# Reading a nanobody interface, mutation by mutation

Target, phosphoglycolate phosphatase from Rhodobacterales: MSGALVFDLDGTLVDSAPDLHAAANRMLADVGAMPLTLQRLTSFIGHGIPNLVRLVMEDRGIPASRSAEMNAAMLTHYTASPATLTRPYGHVPETLAALKAGGYRLGVCTNKLRAPSISILEALDLLRFFDVVIGGDSLPEKKPDPAPLQAAFAALAAPRLLYIGDSEVDAETARRADVPFALYAHGYRKTPAEELPHLFVFEDFLSLPGRIDAMKADMPS

Starting nanobody: QVQLVESGGGLVQPGGSLRLSCAASRSGSRFIYAGWYRQAPGKERESVASHASDGTTNYADSVKGRFTISRDNAKNTVYLQMNSLKPEDTAVYYCTTLGNVNEKASWGQGTQVTVSS

Co-folded model of the target and the binder:
């Protein structure tokens, strides 16, 4: 009947780029650097805050020797306000409710630190749908290493049915973990969808339960 | 919290075998995820092998076919069987486990493995 479904957070369940953008620009202001546009900052999302900070520093010509200072500032600014501008993508809450009612076990696997991930999910009234949240600091490894995704599925203790994400990192994680992957068409992906391995692409979360039902009907018993 | 104790390290000749153990302080605890990592002098810590509670395992390419991770839930212990050891396997080996999804993974103190003639 049911199985385990694991979701990425940023760019899949929630649009977190506005809060990351605000925090990054506060970090830049601390050192007198010019702010980034939302579009430019968004292109740096996907591999966790240390990678985002490195890319921002490279973009602004800030010496790598300041990395520890800049990372500390970014974490301070972001964790102070991680859920102010962040919103779920369309129909995410309804879809999660429908999947939970259908007997699926739901989890989150994100490169974002666990504490701000929990804060965002709680503020948006989404946390109650998930039995596990694996953050970027839950294990030594981050995506695209398969370990975080495998830990999420193991905690759910149900057949590993599907991983849902929006980006190159998610597709590679699913491939390495040997888990079917559904690509959410919106979010932070830079590569055309047809160039990423996936079982299917979807644009509207309302369609996701039906797509999962069709997928299960085609699976060997 | 869970305390982890690694054991089974030591000095061994190339081609030899060792079995590492990682015991949790609390009997009967379940591991959602367990992993072995290693750090050679002057190098970054790297993943060696991992075992999820659903039976899924992963191995670094450098150890695949030579190392086997396993666990005994009754003893709350994770093992790393290391065969066909090479000098490149010389490192401090650490285990880590995730038993509670609301916490970060726990780490052990490490055990030295030295492969030398």
């Amino acid at each position: 009947m049911s199985g385990a479904l694991v979701f990425d957070l940023d760019g899949t369940l929630v649009d977190s780029a506005p809060d990351l953008h605000a925090a990054a620009n506060r970090m830049l202001a601390d050192v007198g650097a010019m702010p980034l546009t939302l579009q430019r900052l968004t292109s740096f999302i996907g591999h966790g805050i240390p990678n985002l900070v490195r890319l921002v520093m490279e973009d602004r010509g800030i010496p790598a020797s300041r990395s520890a200072e800049m990372n500390a500032a970014m974490l301070t600014h972001y964790t102070a306000s991680p859920a102010t501008l962040t919103r779920p993508y369309g129909h995410v809450p309804e879809t999660l409710a429908a999947l939970k009612a259908g007997g699926y076990r739901l989890g989150v696997c994100t490169n974002k630190l666990r504490a701000p991930s929990i804060s965002i999910l709680e503020a948006l009234d989404l946390l109650r749908f998930f039995d596990v949240v694996i953050g970027g600091d839950s294990l030594p490894e981050k995506k695209p290493d398969p370990a975080p995704l495998q830990a999420a599925f193991a905690a759910l203790a149900a057949p590993r049915l599907l991983y849902i994400g929006d980006s190159e990192v998610d597709a590679e994680t699913a491939r390495r973990a040997d888990v079917p992957f559904a690509l959410y068409a919106h979010g932070y992906r830079k590569t055309p969808a047809e160039e990423l391995p996936h079982l299917f692409v979807f644009e509207d979360f309302l369609s996701l339960p039906g797509r999962i039902d069709a997928m299960k009907a085609d699976m060997p018993s | 919290q869970v305390q982890l104790v690694e054991s089974g390290g030591g000095l061994v000749q190339p081609g030899g075998s060792l079995r590492l153990s990682c015991a949790a302080s609390r009997s009967g605890s379940r591991f959602i995820y367990a992993g072995w990592y290693r750090q050679a002098p002057g190098k970054e810590r790297e993943s060696v092998a991992s075992h999820a509670s659903d039976g899924t395992t992963n191995y670094a390419d450098s150890v695949k076919g030579r190392f086997t991770i396993s666990r005994d839930n009754a003893k709350n212990t994770v093992y790393l069987q290391m065969n066909s050891l090479k000098p490149e396997d010389t490192a401090v080996y650490y285990c880590t486990t995730l038993g509670n999804v609301n916490e970060k993974a726990s780490w052990g103190q490490g055990t030295q493995v030295t492969v030398s003639s």

The site spans the target's helical residues R114 and A147 to A155, a strand at V132 to I134, a loop at D137 to E141, and R160. Numbering runs sequentially along each chain, without an antibody scheme. Every structure and outcome here is a model's prediction, untested by experiment.

All mutations are in the nanobody. Each variant is made from, and compared with, the running best, initially the starting design.

## 1. I32S, N58R and L98H

Problem: I32 in CDR1 rests on target A154 and A155, N58 in CDR2 hydrogen-bonds to target Q150, and L98 in CDR3 lies against target L139. Are I32S, N58R and L98H a help, a hindrance, or neither?

Solution: A large predicted hindrance. The model cannot place this variant reliably. Making two hydrophobic contacts polar may be costly, though N58R could also contribute.

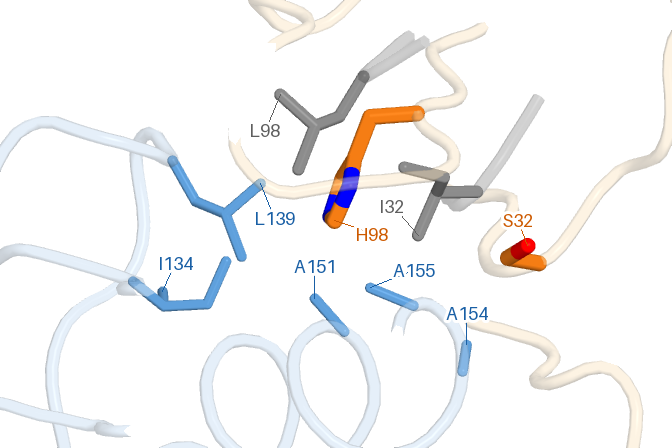
L98H and I32S near target I134, L139, A151, A154 and A155, with old side chains gray, new ones orange and target residues blue. Here and below, any dashes link polar atoms that lie close in one sampled model; the text follows the consensus of the predictions, so the two can differ.

## 2. S50D and V101G

Problem: S50 in CDR2 has no lasting contact, while V101 in CDR3 touches target V132 and hydrogen-bonds through its backbone to target R114. What do S50D and V101G do to the strength of the complex?

Solution: They weaken it greatly in the prediction, leaving no dependable pose. Glycine removes a hydrophobic side chain and may loosen the loop, while aspartate adds a charge with no known partner.

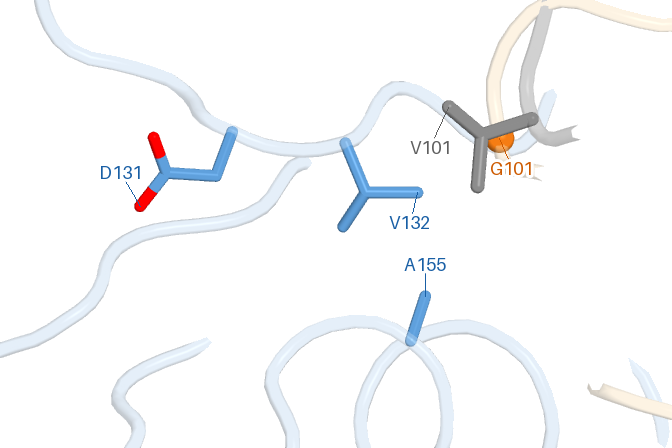
V101G near target D131, V132 and A155, with the variant laid onto the earlier pose.

## 3. Y33R, S53T and L98V

Problem: Y33 in CDR1 covers target L139, A147 and A151, S53 in CDR2 hydrogen-bonds to the backbone of target A154, and L98 meets target L139. If we introduce Y33R, S53T and L98V, does binding go down?

Solution: Yes, predicted binding drops sharply, and the placement is uncertain. Arginine seems ill suited to that nonpolar patch, but its effect is not isolated.

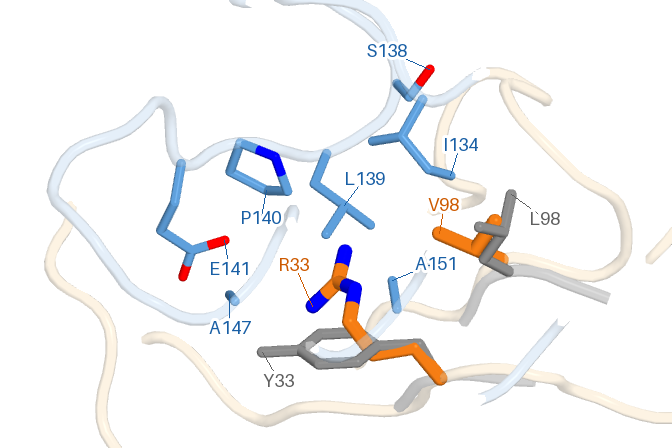
Y33R and L98V near target L139, A147 and A151, with the variant laid onto the earlier pose.

## 4. A52P and S53A

Problem: A52 in CDR2 only grazes target Q150 and A154, and S53 bonds to the latter's backbone. Do A52P and S53A hurt binding?

Solution: Yes, they hurt modelled binding, and no trustworthy pose emerges. Alanine lacks serine's hydrogen-bonding hydroxyl, and proline may bend CDR2 unfavorably.

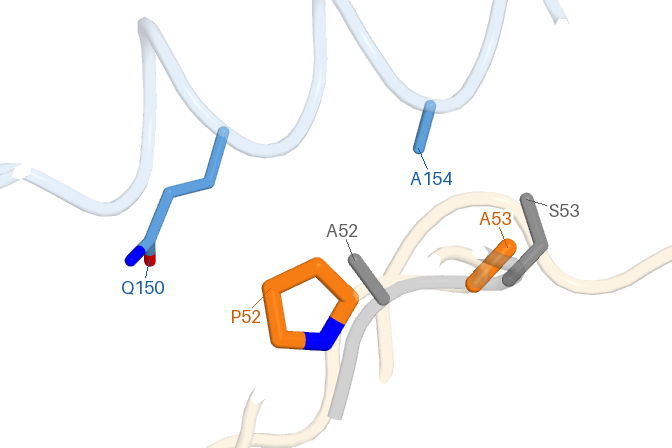
A52P and S53A beside target Q150 and A154.

## 5. S53Y and L98V

Problem: S53 bonds to the backbone of target A154, and L98 leans on target L139. What is your verdict on S53Y with L98V?

Solution: A major hindrance, by prediction, with the binding position unresolved. Tyrosine may fit poorly against the helix, or the shorter valine may fall short of target L139.

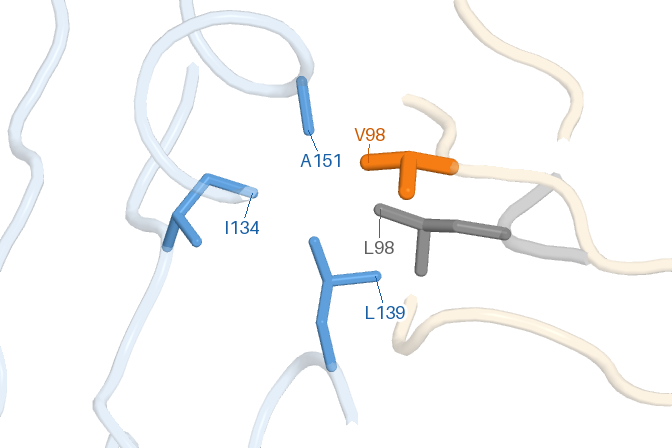
L98V near target I134, L139 and A151.

## 6. S53H and L98K

Problem: Start again from S53's bond to target A154 and L98's contact with target L139. What do S53H and L98K do to the complex?

Solution: They are expected to weaken it severely, and the model settles on no clear arrangement. Lysine brings a charge to a hydrophobic surface, a plausible penalty, although histidine may share the blame.

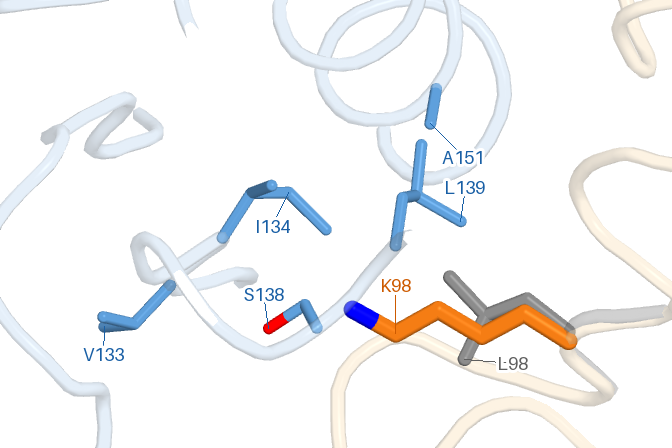
L98K near target I134, L139 and A151, with the variant laid onto the earlier pose.

## 7. A52F and K104P

Problem: A52 just brushes target Q150 and A154, while K104 in CDR3 forms a salt bridge with target D137. If we introduce A52F and K104P, does binding go down?

Solution: No, predicted binding rises greatly, and this becomes the running best. F52 spreads across target A147, Q150, A151 and A154, whereas P104 only skims target D137 and S138. N102 gains packing against target R114, while Y33 loses target A147, and T56 and L98 ease off target Q150 and L139, respectively.

Alanines leave room on a helix face, and the ring probably fills it. Proline may also stiffen CDR3, so neither mutation earns sole credit.

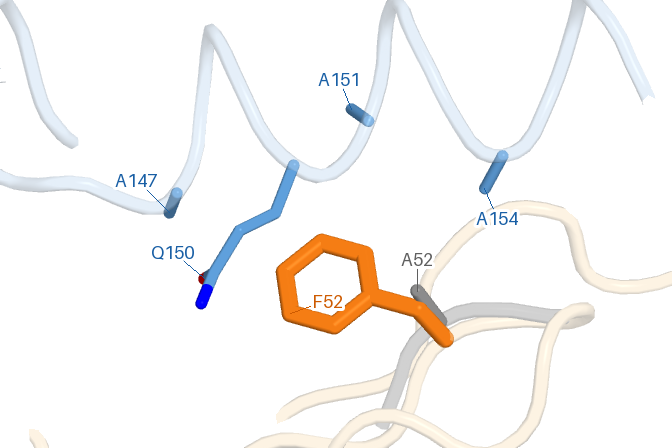
A52F against target A147, Q150, A151 and A154.

## 8. T57I and N102D

Problem: T57 in CDR2 has no persistent contact, and N102 in CDR3 lies against target R114 and hydrogen-bonds to it. Do T57I and N102D hurt binding?

Solution: No, computed binding is essentially unchanged, so the running best stays. I57 finds no steady partner, and D102 forms a salt bridge with target R114. Trading one polar interaction for another may gain little, since charged groups are costly to strip of water.

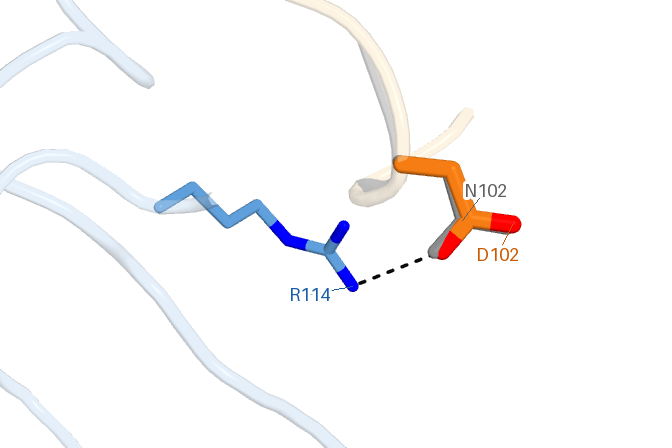
N102D beside target R114.

## 9. S53N and N58R

Problem: S53 now touches target A154 only lightly, and N58 still hydrogen-bonds to target Q150. Are S53N and N58R a help, a hindrance, or neither?

Solution: A large predicted hindrance, with no credible pose. Arginine may be too long to reproduce N58's bond. Variant 1 also carries N58R, but neither tests it alone.

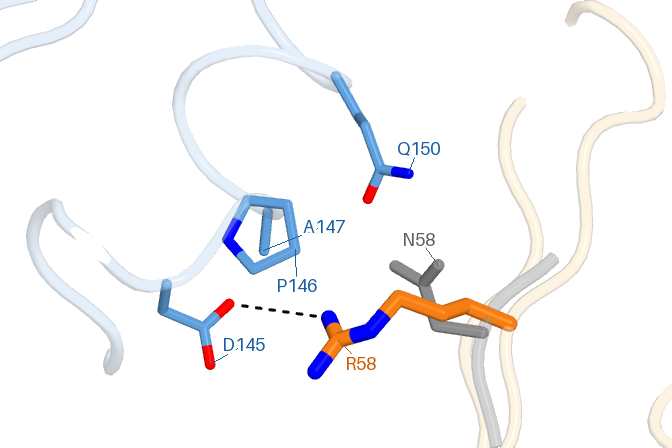
N58R near target D145, P146, A147 and Q150.

## 10. F52Y, S53N and D54G

Problem: F52 covers the target helix from A147 to A154, S53 grazes target A154, and D54 rests against it. What do F52Y, S53N and D54G do to the strength of the complex?

Solution: They weaken it greatly in the model, which cannot dock the variant with confidence. A hydroxyl on the ring may disturb its fit, and glycine removes a contacting side chain while making CDR2 more flexible.

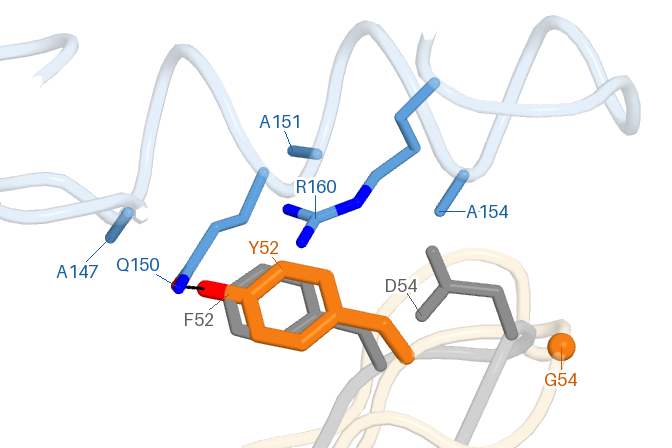
F52Y and D54G near target A147, Q150, A151, A154 and R160.

## 11. T56W and L98Y

Problem: T56 in CDR2 hardly reaches target Q150 and R160, and L98 lightly touches target I134, S138, L139 and A151. If we introduce T56W and L98Y, does binding go down?

Solution: Yes, predicted binding drops steeply. Yet W56 presses on target Q150 and R160, and Y98 on target I134, S138 and L139, while N102 loses its packing against target R114. The contacts do not readily explain so large a loss; perhaps the bulky rings strain the surrounding fit.

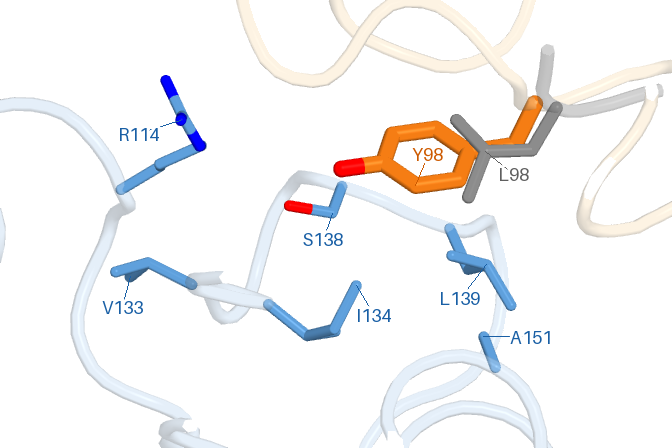
L98Y among target R114, I134, S138, L139 and A151.

## 12. F52Y, V101A and N102F

Problem: F52 lies over target A147, Q150, A151 and A154. V101 touches target V132 and I134, and both its backbone and N102 hydrogen-bond to target R114. Do F52Y, V101A and N102F hurt binding?

Solution: Yes, they hurt modelled binding badly. Y52 bonds to target Q150 but leaves target A147, and A101 no longer reaches target I134. Both A101 and F102 bond to target R114 through their backbones, and S53 regains its bond to target A154. Lost hydrophobic packing may outweigh the added hydrogen bonds.

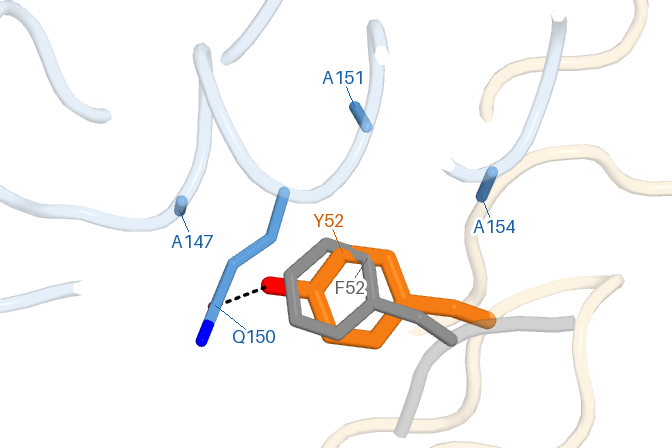
F52Y beside target A147, Q150, A151 and A154.

## 13. Y33P and T56D

Problem: Y33 rests on target L139, and T56 skims target Q150 and R160. What is your verdict on Y33P with T56D?

Solution: A severe hindrance, as computed. The nanobody adopts a different pose, in which P33 has no stable contact and D56 forms a salt bridge with target R105, outside the original site. Losing the tyrosine may remove an anchor that the new ion pair cannot replace.

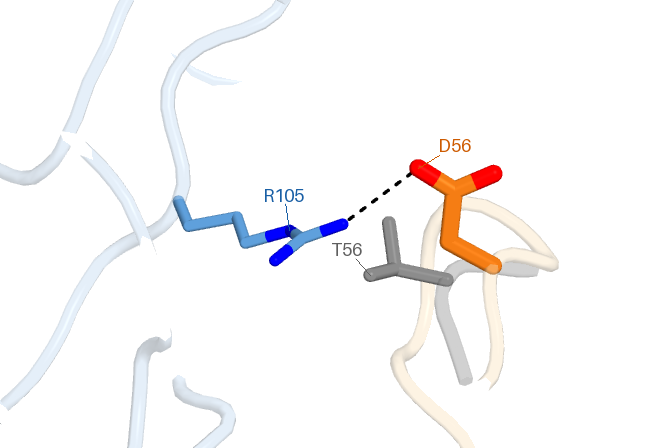
T56D near target R105, with the old binder laid onto the new pose.

## 14. I32L, D54M and T56W

Problem: I32 sits against target A151, A154 and A155, D54 meets target A154, and T56 brushes target Q150 and R160. What do I32L, D54M and T56W do to the complex?

Solution: They are predicted to weaken it greatly, and no reliable pose remains. Shape may matter as much as hydrophobicity here: leucine branches differently from isoleucine, and the other two replacements add bulk.

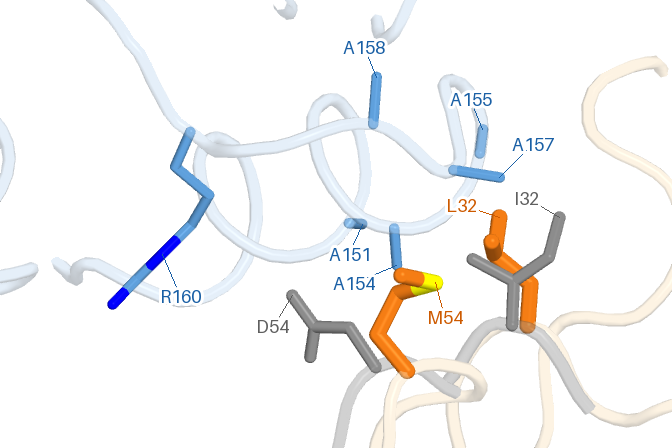
I32L and D54M near target A151, A154, A155 and R160.

## 15. N58H, T96E and L98D

Problem: N58 hydrogen-bonds to target Q150, T96 in CDR3 grazes target P140, and L98 lightly touches the target patch around I134 and L139. If we introduce N58H, T96E and L98D, does binding go down?

Solution: Yes, expected binding falls sharply, and the pose is in doubt. Two new acids near hydrophobic residues and the target's acidic D137 and E141 are plausibly unfavorable, and histidine may disrupt the hydrogen bond.

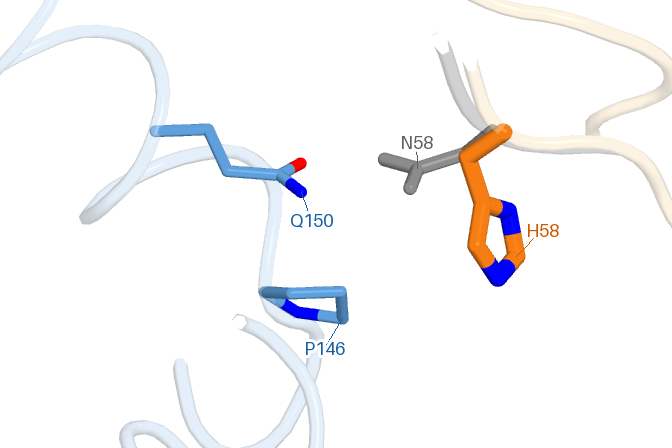
N58H near target P146 and Q150, with the variant laid onto the earlier pose.

## 16. S53R, T56I and T57I

Problem: S53 just touches target A154, T56 skims target Q150 and R160, and T57 has no steady partner. Do S53R, T56I and T57I hurt binding?

Solution: No, they help predicted binding, and this becomes the running best. R53 hydrogen-bonds to the backbone of target A154, and I56 packs against target R160. I57 still has no lasting contact, and V101 loses its packing on target V132.

Arginine's flexible reach may suit a carbonyl near the helix end, while isoleucine can lie along the nonpolar stem of target R160. These are likelier contributors than T57I, but the variant cannot separate them.

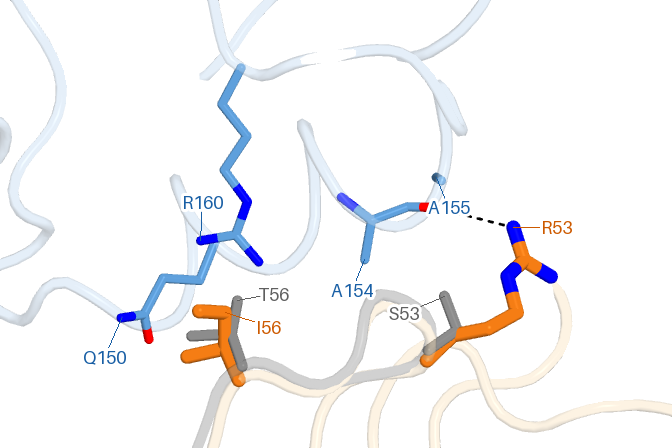
T56I and S53R near target Q150, A154, A155 and R160.

## 17. I56T and N102R

Problem: I56 lies against target R160, and N102 touches and hydrogen-bonds to target R114. Are I56T and N102R a help, a hindrance, or neither?

Solution: A hindrance, the model predicts. T56 packs on target Q150 instead of R160, and R102 stays against target R114, bringing two positive charges together. Repulsion and the lost isoleucine contact are both plausible causes.

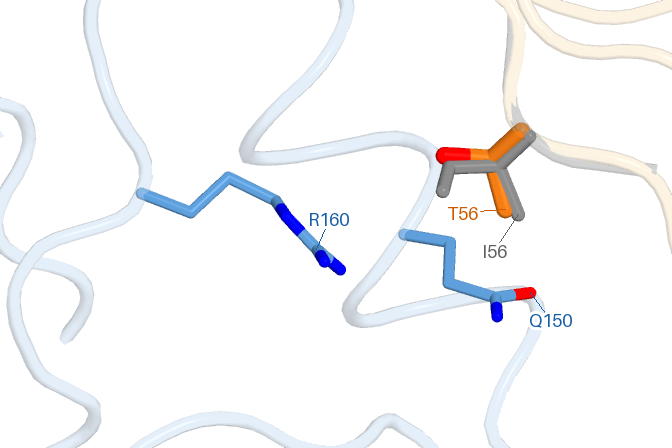
I56T between target Q150 and R160.

## What this target wants

The overall best is variant 16, carrying A52F, S53R, T56I, T57I and K104P. It is predicted to bind far better than the start, with a confidently modelled interface.

Final nanobody: QVQLVESGGGLVQPGGSLRLSCAASRSGSRFIYAGWYRQAPGKERESVASHFRDGIINYADSVKGRFTISRDNAKNTVYLQMNSLKPEDTAVYYCTTLGNVNEPASWGQGTQVTVSS

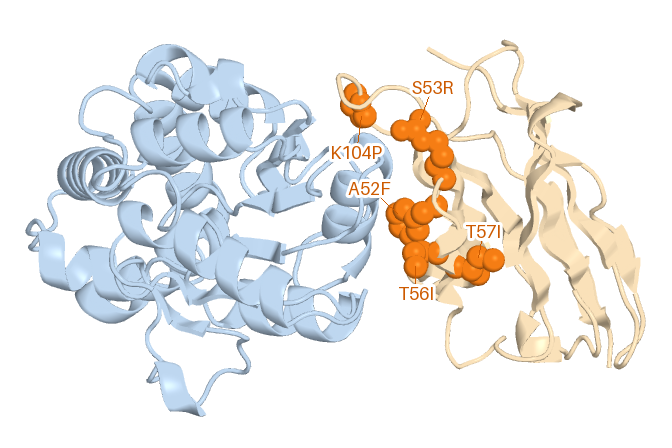
The final complex, with the target pale blue, the binder pale orange and side chains that differ from the start as orange spheres.

The predictions favor close hydrophobic cover of the target's alanine-rich helix by F52 and I32, with Y33 on target L139 and V101 on target I134. Framework residues Y37 and W107 rest on target P140, and I56 suits target R160.

Around that packing, they favor matched polar partners: R53 for the backbone of target A154, N58 for target Q150, Y37 for target E141, and D54, which forms a salt bridge with target R160 in the final model. CDR3 backbone bonds join V101 to target R114 and A105 to target S138. Asparagine or aspartate appears acceptable at nanobody position 102, and the salt bridge from K104 seems dispensable.

Because mutations come in groups, the warnings are inferences. The predictions favor keeping L98, whose every replacement accompanies a large loss, and avoiding tyrosine at 52, tryptophan at 56, replacements for N58, smaller residues at 101, and a positive charge facing target R114.